How can a binder grip a surface that sets charged arginines and a lysine beside a loop of isoleucine and prolines? Charged groups need partners to replace the water they lose, while nonpolar groups need a close fit. This site, on an HxlR family transcriptional regulator from Maribacter, poses both problems to a nanobody.

Target sequence: MAKQNNDAQALDYCMNMIDSKWKPIILYHINKGTNRFNKLFAEIEGINRQMLSKQLKSLERSGILDRTLYGEIPPRVEYTLTPLGKSLLPVVKAMTGWGQKQLEKKVEIPEVKEAPKNQQLPLF

Starting nanobody: QVQLVESGGGLVQPGGSLRLSCVASGFTSPTSQARLMGWFRQAPGKEREGLSLIGLTGRPTTSYSDSVKGRFTISRDNAKNTVYLQMNSLKPEDTAVYYCVAYKDEDEDLYAYWGQGTQVTVSS

Predicted starting complex, target first:
Amino acid sequence: MAKQNNDAQALDYCMNMIDSKWKPIILYHINKGTNRFNKLFAEIEGINRQMLSKQLKSLERSGILDRTLYGEIPPRVEYTLTPLGKSLLPVVKAMTGWGQKQLEKKVEIPEVKEAPKNQQLPLF
Amino acid sequence: QVQLVESGGGLVQPGGSLRLSCVASGFTSPTSQARLMGWFRQAPGKEREGLSLIGLTGRPTTSYSDSVKGRFTISRDNAKNTVYLQMNSLKPEDTAVYYCVAYKDEDEDLYAYWGQGTQVTVSS
Repeated sequence: MAKQNNDAQALDYCMNMIDSKWKPIILYHINKGTNRFNKLFAEIEGINRQMLSKQLKSLERSGILDRTLYGEIPPRVEYTLTPLGKSLLPVVKAMTGWGQKQLEKKVEIPEVKEAPKNQQLPLF
Repeated sequence: QVQLVESGGGLVQPGGSLRLSCVASGFTSPTSQARLMGWFRQAPGKEREGLSLIGLTGRPTTSYSDSVKGRFTISRDNAKNTVYLQMNSLKPEDTAVYYCVAYKDEDEDLYAYWGQGTQVTVSS
């Protein structure tokens, strides 16, 4: 009983940490080297700037990302995964793997609609 | 609304000195404050060149391009919202329009705000 409740609480904690579709996607891209705001915005299809900003701020506040301002000329801002953020990568990888399998099944199942019975040429 | 006003440009002989000033206004809250200010220049027929940046919070960290290092000194007066560029040992190749820039965090992105520019002419 206590052990089963503890597992559900652990899953709930995990879901609260990655509580949008954008957070795992952002972590995926940052891990692959896309670690600046405008590059993330260009790479992540469908997100708007306001949403990307909100997600990045949330990830920073949660301790999953570090945001660093480099004072070179011109200056740049980069996001990096903290140790906590890196510990989430196996979860993101599992999500990616599951999704890839579903997409492959979707591509392998042709969209076959039942054709009209046929175009009979009544000859009679 | 952010506004930057440069002053201190003019005509000077080779080997001379000028001090540029840039007064910033329109920073209305801590989340609206500029993180860095500095100077760029653009000579006729050339691209805009970054010269120097200074951090506005904490200890004033400074950066200089190789082309001006040792001759130009950036400084700040946060009480007056002003950044200065002391330009010594001026050369004819320093002739350009000098622009003040402020970099401000907006929505987790770093935005540049530019002044109108002030002309510096180094000529015998």

Every structure and outcome here is computed, with nothing measured in an experiment. Numbering runs sequentially along each chain, not by an antibody scheme. Each round changes the working design, the best nanobody so far, and is compared with it.

Problem: In the binder's CDR3 loop, Tyr103 rests on target Pro75, Asp105 forms a salt bridge with target Arg67, and Asp109 touches target Phe37 and pairs with Arg49. What does Tyr103Ala + Asp105Trp + Asp109Gln do?

Solution: Predicted affinity falls sharply, and no reliable pose emerges. Losing a ring and both charges could explain this, but their effects cannot be separated.

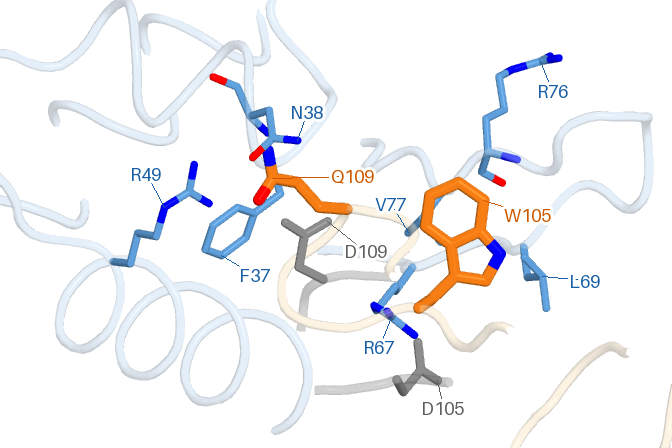
Asp105Trp + Asp109Gln overlaid on the earlier pose near target Arg49 and Arg67, with old side chains gray, new ones orange and target residues blue. These views use one predicted model apiece and draw its polar contacts as dashes; the description keeps to bonds found in a majority of the models.

Problem: Binder Leu36 touches target Leu69 and Pro75, and binder Leu53 touches target Ile73 and Pro75. Binder Glu108 lies against target Phe37, Ser53 and Lys57, pairs with Arg67 and hydrogen-bonds to Tyr79. How does Leu36Trp + Leu53Ser + Glu108Leu fare?

Solution: It underperforms in silico, with its placement uncertain. Altered packing and lost polar contacts may both contribute.

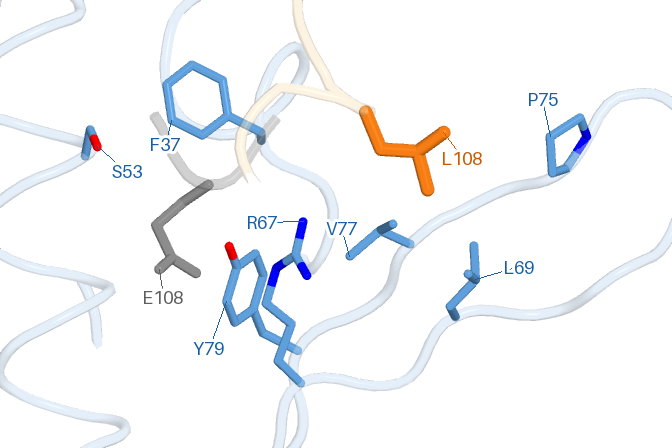
Glu108Leu overlaid on the earlier pose near target Phe37, Arg67 and Tyr79.

Problem: Binder Asp109 meets target Phe37 and Arg49. What follows from Asp109Glu, which adds a methylene group?

Solution: Predicted affinity rises, and Glu109 joins the working design. It keeps the same packing and salt bridge, so the contacts do not explain the gain. The longer side chain may simply reach its partner more comfortably.

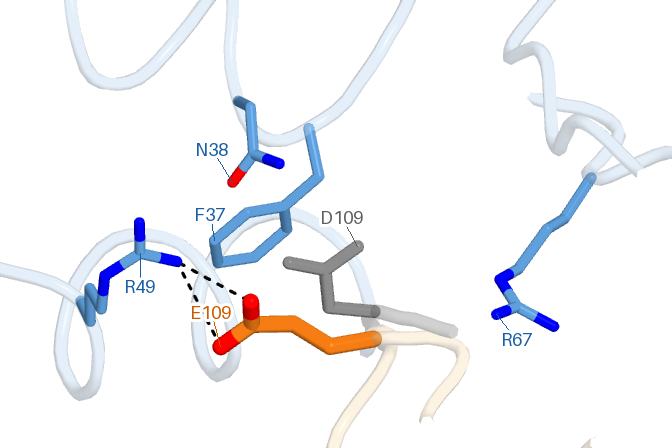
Asp109Glu beside target Phe37, Asn38 and Arg49.

Problem: Binder Leu36 now touches target Leu69, Gly71 and Pro75, while binder Tyr103 and Asp105 still meet target Pro75 and Arg67, respectively. What comes of Leu36Asn + Tyr103Phe + Asp105Arg?

Solution: The variant comes out far behind in the prediction and cannot be placed with confidence. An arginine facing target Arg67 would replace attraction with repulsion, though the other changes may also matter.

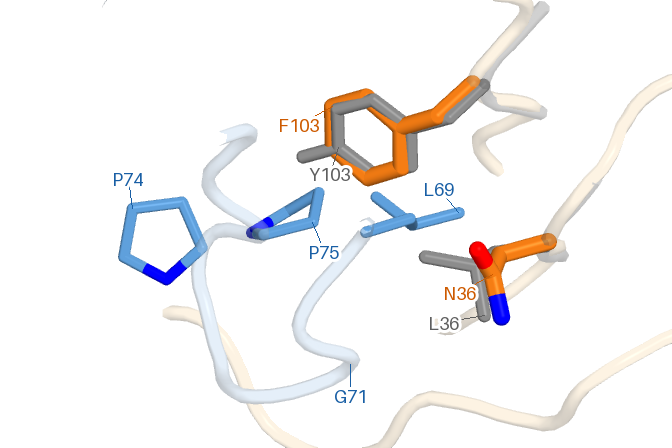
Leu36Asn + Tyr103Phe overlaid on the earlier pose near target Leu69 and Pro75.

Problem: Binder Asp105 and Glu108 both pair with target Arg67, and binder Leu110 sits against target Pro75 and Val77. What is the effect of Asp105Glu + Glu108Gly + Leu110Phe?

Solution: It is predicted to diminish binding greatly, leaving no trustworthy pose. Disturbed pairing with target Arg67 and crowding by the new ring are both plausible causes.

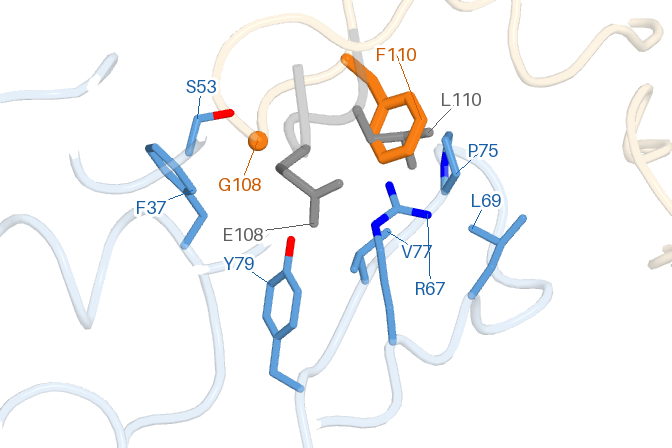
Glu108Gly + Leu110Phe with target Arg67, Pro75 and Val77.

Problem: Beside the acids facing target Arg67, binder Asp107 makes a salt bridge to target Lys57 and a backbone hydrogen bond to Ser53. How does Asp105Ser + Asp107Leu + Glu108Gln compare?

Solution: Predicted affinity decreases steeply, and the new contacts are uncertain. Removing so much negative charge probably leaves CDR3 poorly matched to this basic surface.

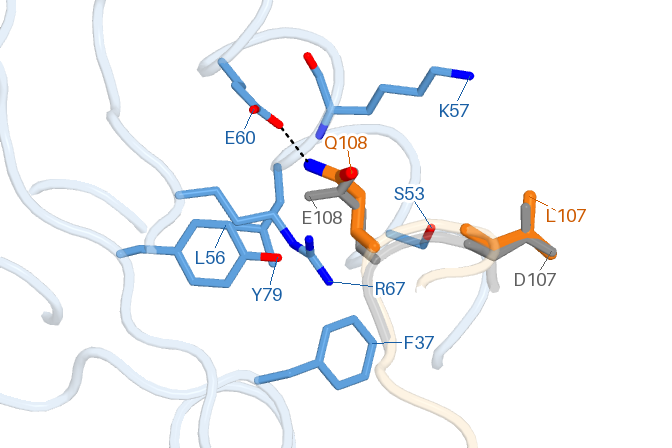
Asp107Leu + Glu108Gln with target Ser53, Lys57 and Arg67.

Problem: Binder Glu108 pairs with target Arg67 but also sits near the like charge of target Glu60. What happens with Glu108His?

Solution: The variant underperforms in silico. Histidine hydrogen-bonds to target Glu60 and Tyr79 and lies against Leu56, Lys57 and Arg67, but the salt bridge is gone. In this setting, the new contacts apparently do not repay what is lost.

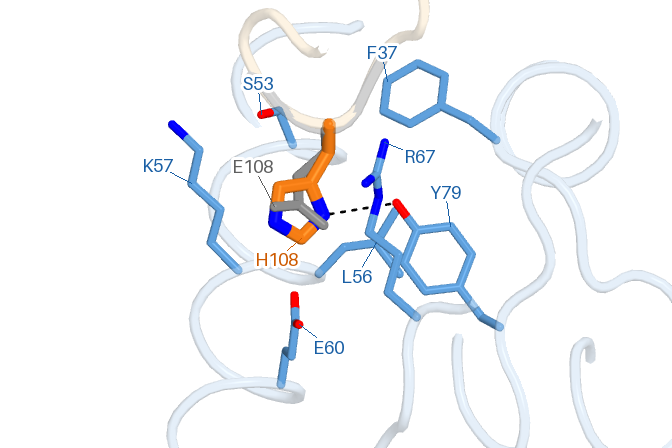
Glu108His among target Glu60, Arg67 and Tyr79.

Problem: Binder Tyr103 and Leu110 share target Pro75, while binder Asp107 pairs with target Lys57. Where does Tyr103Arg + Asp107Glu + Leu110Ile lead?

Solution: Predicted affinity falls a long way, with no dependable pose. Arginine brings charge to a nonpolar contact, and even the conservative changes alter reach or branching, so any of them could be responsible.

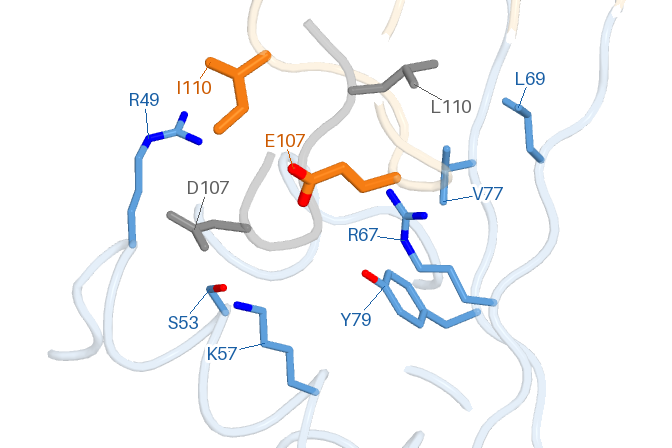
Asp107Glu + Leu110Ile overlaid on the earlier pose near target Lys57 and Val77.

Problem: Binder Tyr103 rests against target Pro75. What does Tyr103Leu do alone?

Solution: It is predicted to diminish binding severely, and the binder's position becomes unclear. Aromatic rings often stack well on proline, which suggests that this contact needs tyrosine's shape more than nonpolar character alone.

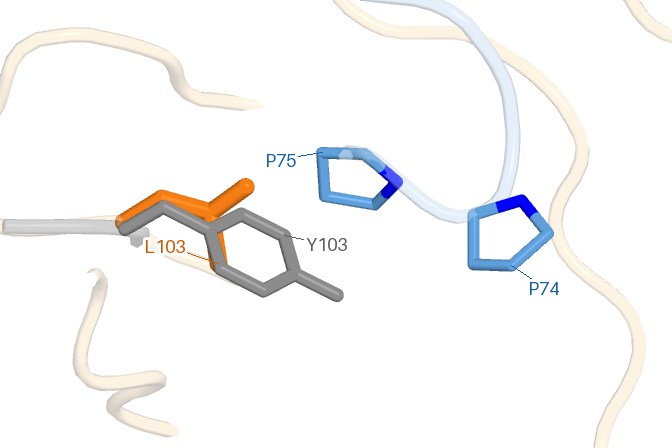
Tyr103Leu beside target Pro74 and Pro75.

Problem: Binder Glu108 reaches target Phe37, Ser53, Lys57, Arg67 and Tyr79. What if Glu108Gly removes its side chain?

Solution: The design comes out behind in the prediction. Glycine makes only backbone hydrogen bonds, to target Arg67 and Tyr79. Lost side-chain contacts or a more flexible loop may account for the cost.

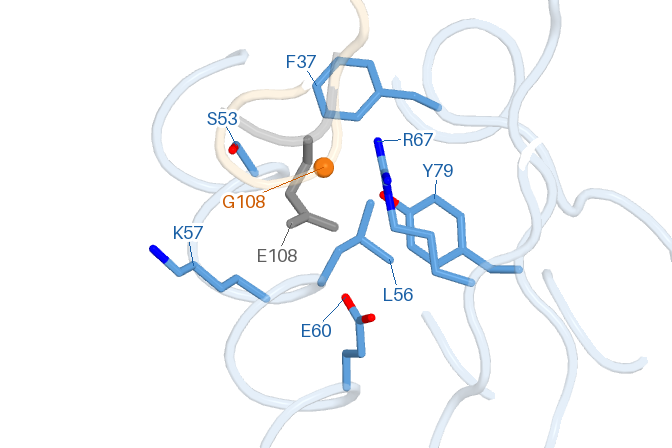
Glu108Gly with target Phe37, Arg67 and Tyr79.

Problem: In CDR2, binder Leu53 touches target Ile73 and Pro75. How does Leu53Met fare?

Solution: Predicted affinity is essentially unchanged, and the working design keeps leucine. Methionine touches target Ile73 but not Pro75, suggesting some latitude in packing here.

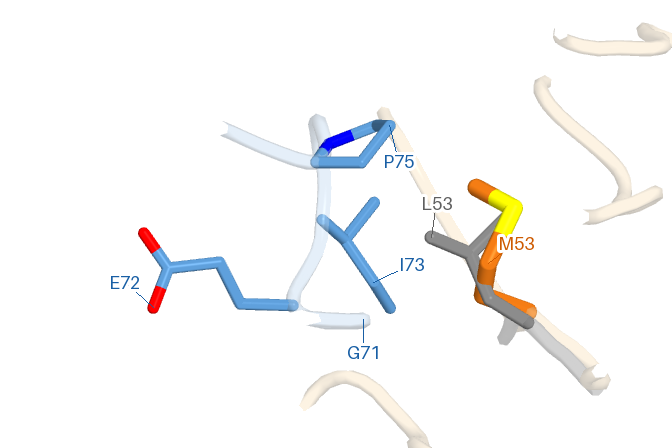
Leu53Met beside target Ile73 and Pro75.

Problem: Binder Leu36 and Tyr103 both contact target Pro75, and binder Asp107 engages target Ser53 and Lys57. What results from Leu36Trp + Tyr103His + Asp107Tyr?

Solution: It underperforms badly in silico and yields no convincing pose. Replacing Tyr103 is a reasonable suspect, given the result with leucine there, but this round does not isolate it.

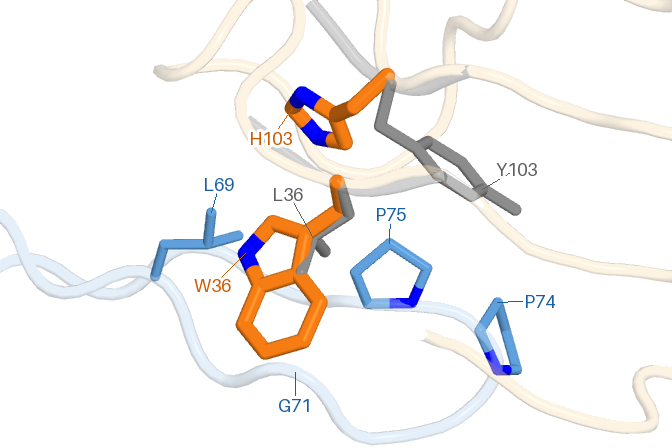
Leu36Trp + Tyr103His overlaid on the earlier pose near target Leu69 and Pro75.

Problem: In CDR1, binder Leu36 lies against target Leu69, Gly71 and Pro75. What does Leu36Phe bring?

Solution: It is predicted to boost binding and is carried forward. Phenylalanine keeps those contacts and adds target Tyr70, probably because its flat ring covers more of the surface. Binder Leu53 also trades target Ile73 for Gly71, and binder Glu108 gains packing against target Arg67.

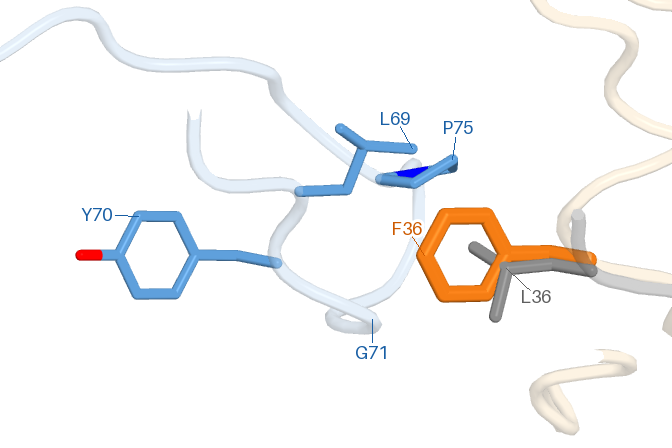
Leu36Phe with target Leu69, Tyr70, Gly71 and Pro75.

Problem: Binder Leu110 now nestles against target Pro75, Arg76 and Val77. What does the same substitution, Leu110Phe, do here?

Solution: Predicted affinity decreases greatly. Without a reliable pose the cause is uncertain, but the space may be too tight for a rigid ring.

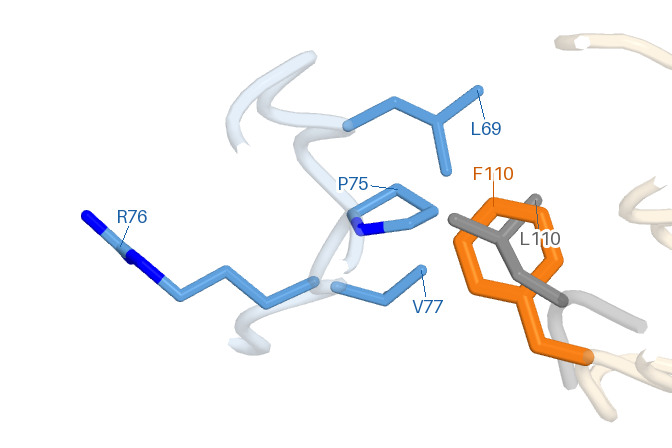
Leu110Phe beside target Pro75, Arg76 and Val77.

Problem: Binder Asp107 holds target Lys57 through its charge and Ser53 through its backbone. How does Asp107Tyr compare?

Solution: Predicted affinity falls. Tyrosine lies against target Leu56, Lys57 and Arg67 and makes hydrogen bonds, including one to Glu60. However, its salt bridge is gone, binder Glu108 loses packing and a backbone hydrogen bond with target Arg67, and binder Glu109 parts from target Arg49. These losses seem to outweigh the local gains.

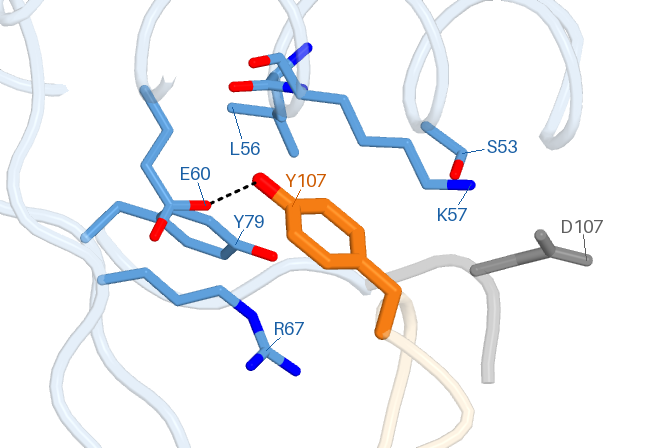
Asp107Tyr among target Leu56, Lys57, Glu60 and Arg67.

Problem: Binder Leu53 touches target Gly71 and Pro75, binder Glu108 pairs with target Arg67 near Glu60, and binder Tyr111 has no lasting contact with the target. What follows from Leu53Thr + Glu108Gln + Tyr111Glu?

Solution: The variant comes out ahead in the prediction and becomes the working design. Thr53 keeps leucine's contacts and hydrogen-bonds to the backbone of target Glu72. Gln108 still touches target Phe37 but leaves Arg67 and Glu60, hydrogen-bonding to Arg49 instead. Glu111 finds no consistent partner.

Elsewhere, binder Glu109 switches its salt bridge from target Arg49 to Arg36 and hydrogen-bonds to the Asn38 backbone, while binder Tyr103 gains target Pro74. Binder Phe40 loses target Ile73, and binder Asp107 loses its bond to target Ser53. New hydrogen bonds and relief of repulsion may explain the gain, but no single change can take the credit.

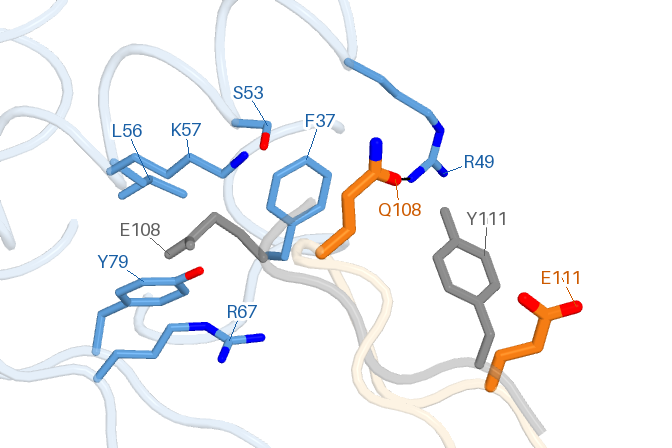
Glu108Gln + Tyr111Glu with target Phe37, Arg49 and Arg67.

Problem: Binder Leu110 remains against target Pro75, Arg76 and Val77. What is the effect of Leu110Asp?

Solution: It comes out far behind in the prediction, without a credible pose. Despite the nearby arginine, a short, charged side chain probably sacrifices packing and is costly to bury.

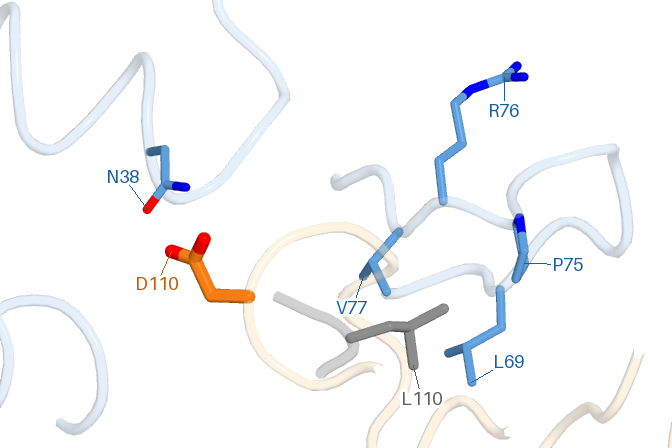
Leu110Asp overlaid on the earlier pose near target Pro75, Arg76 and Val77.

The best design overall carries Leu36Phe + Leu53Thr + Glu108Gln + Asp109Glu + Tyr111Glu. It far outperforms the starting nanobody in silico, although confidence in its modelled interface is only moderate.

Final nanobody: QVQLVESGGGLVQPGGSLRLSCVASGFTSPTSQARFMGWFRQAPGKEREGLSTIGLTGRPTTSYSDSVKGRFTISRDNAKNTVYLQMNSLKPEDTAVYYCVAYKDEDQELEAYWGQGTQVTVSS

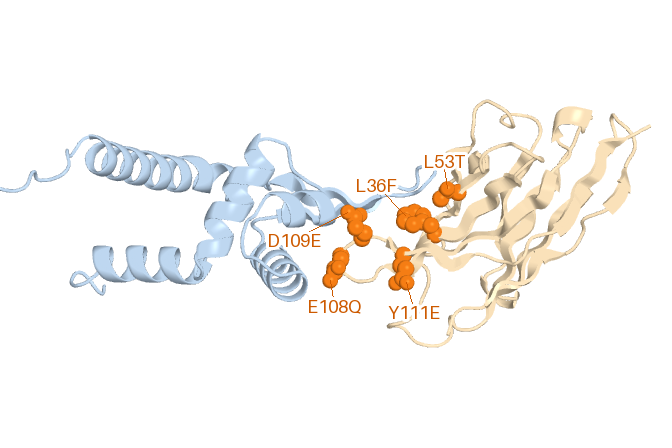
The final complex, with the target pale blue, the binder pale orange and the changed side chains as orange spheres.

Around target Pro75, the predictions favor closely fitted packing from binder Phe36, Tyr103 and Leu110. Phenylalanine improves on leucine at binder position 36, whereas leucine at 103 and phenylalanine or aspartate at 110 are strongly disfavored. The small hydroxyl side chains of binder Thr53 and framework Ser63 add hydrogen bonds to the backbone of the same target loop.

On the basic surface, the predictions favor an acidic CDR3, with binder Asp105, Asp107 and Glu109 facing target Arg67, Lys57 and Arg36, respectively. Binder position 108 suits glutamate over histidine or glycine, and takes glutamine in the company of Thr53 and Glu111. The predictions argue against stripping several acids at once, or exchanging Asp107 for a bulky ring that gains contacts at its neighbors' expense.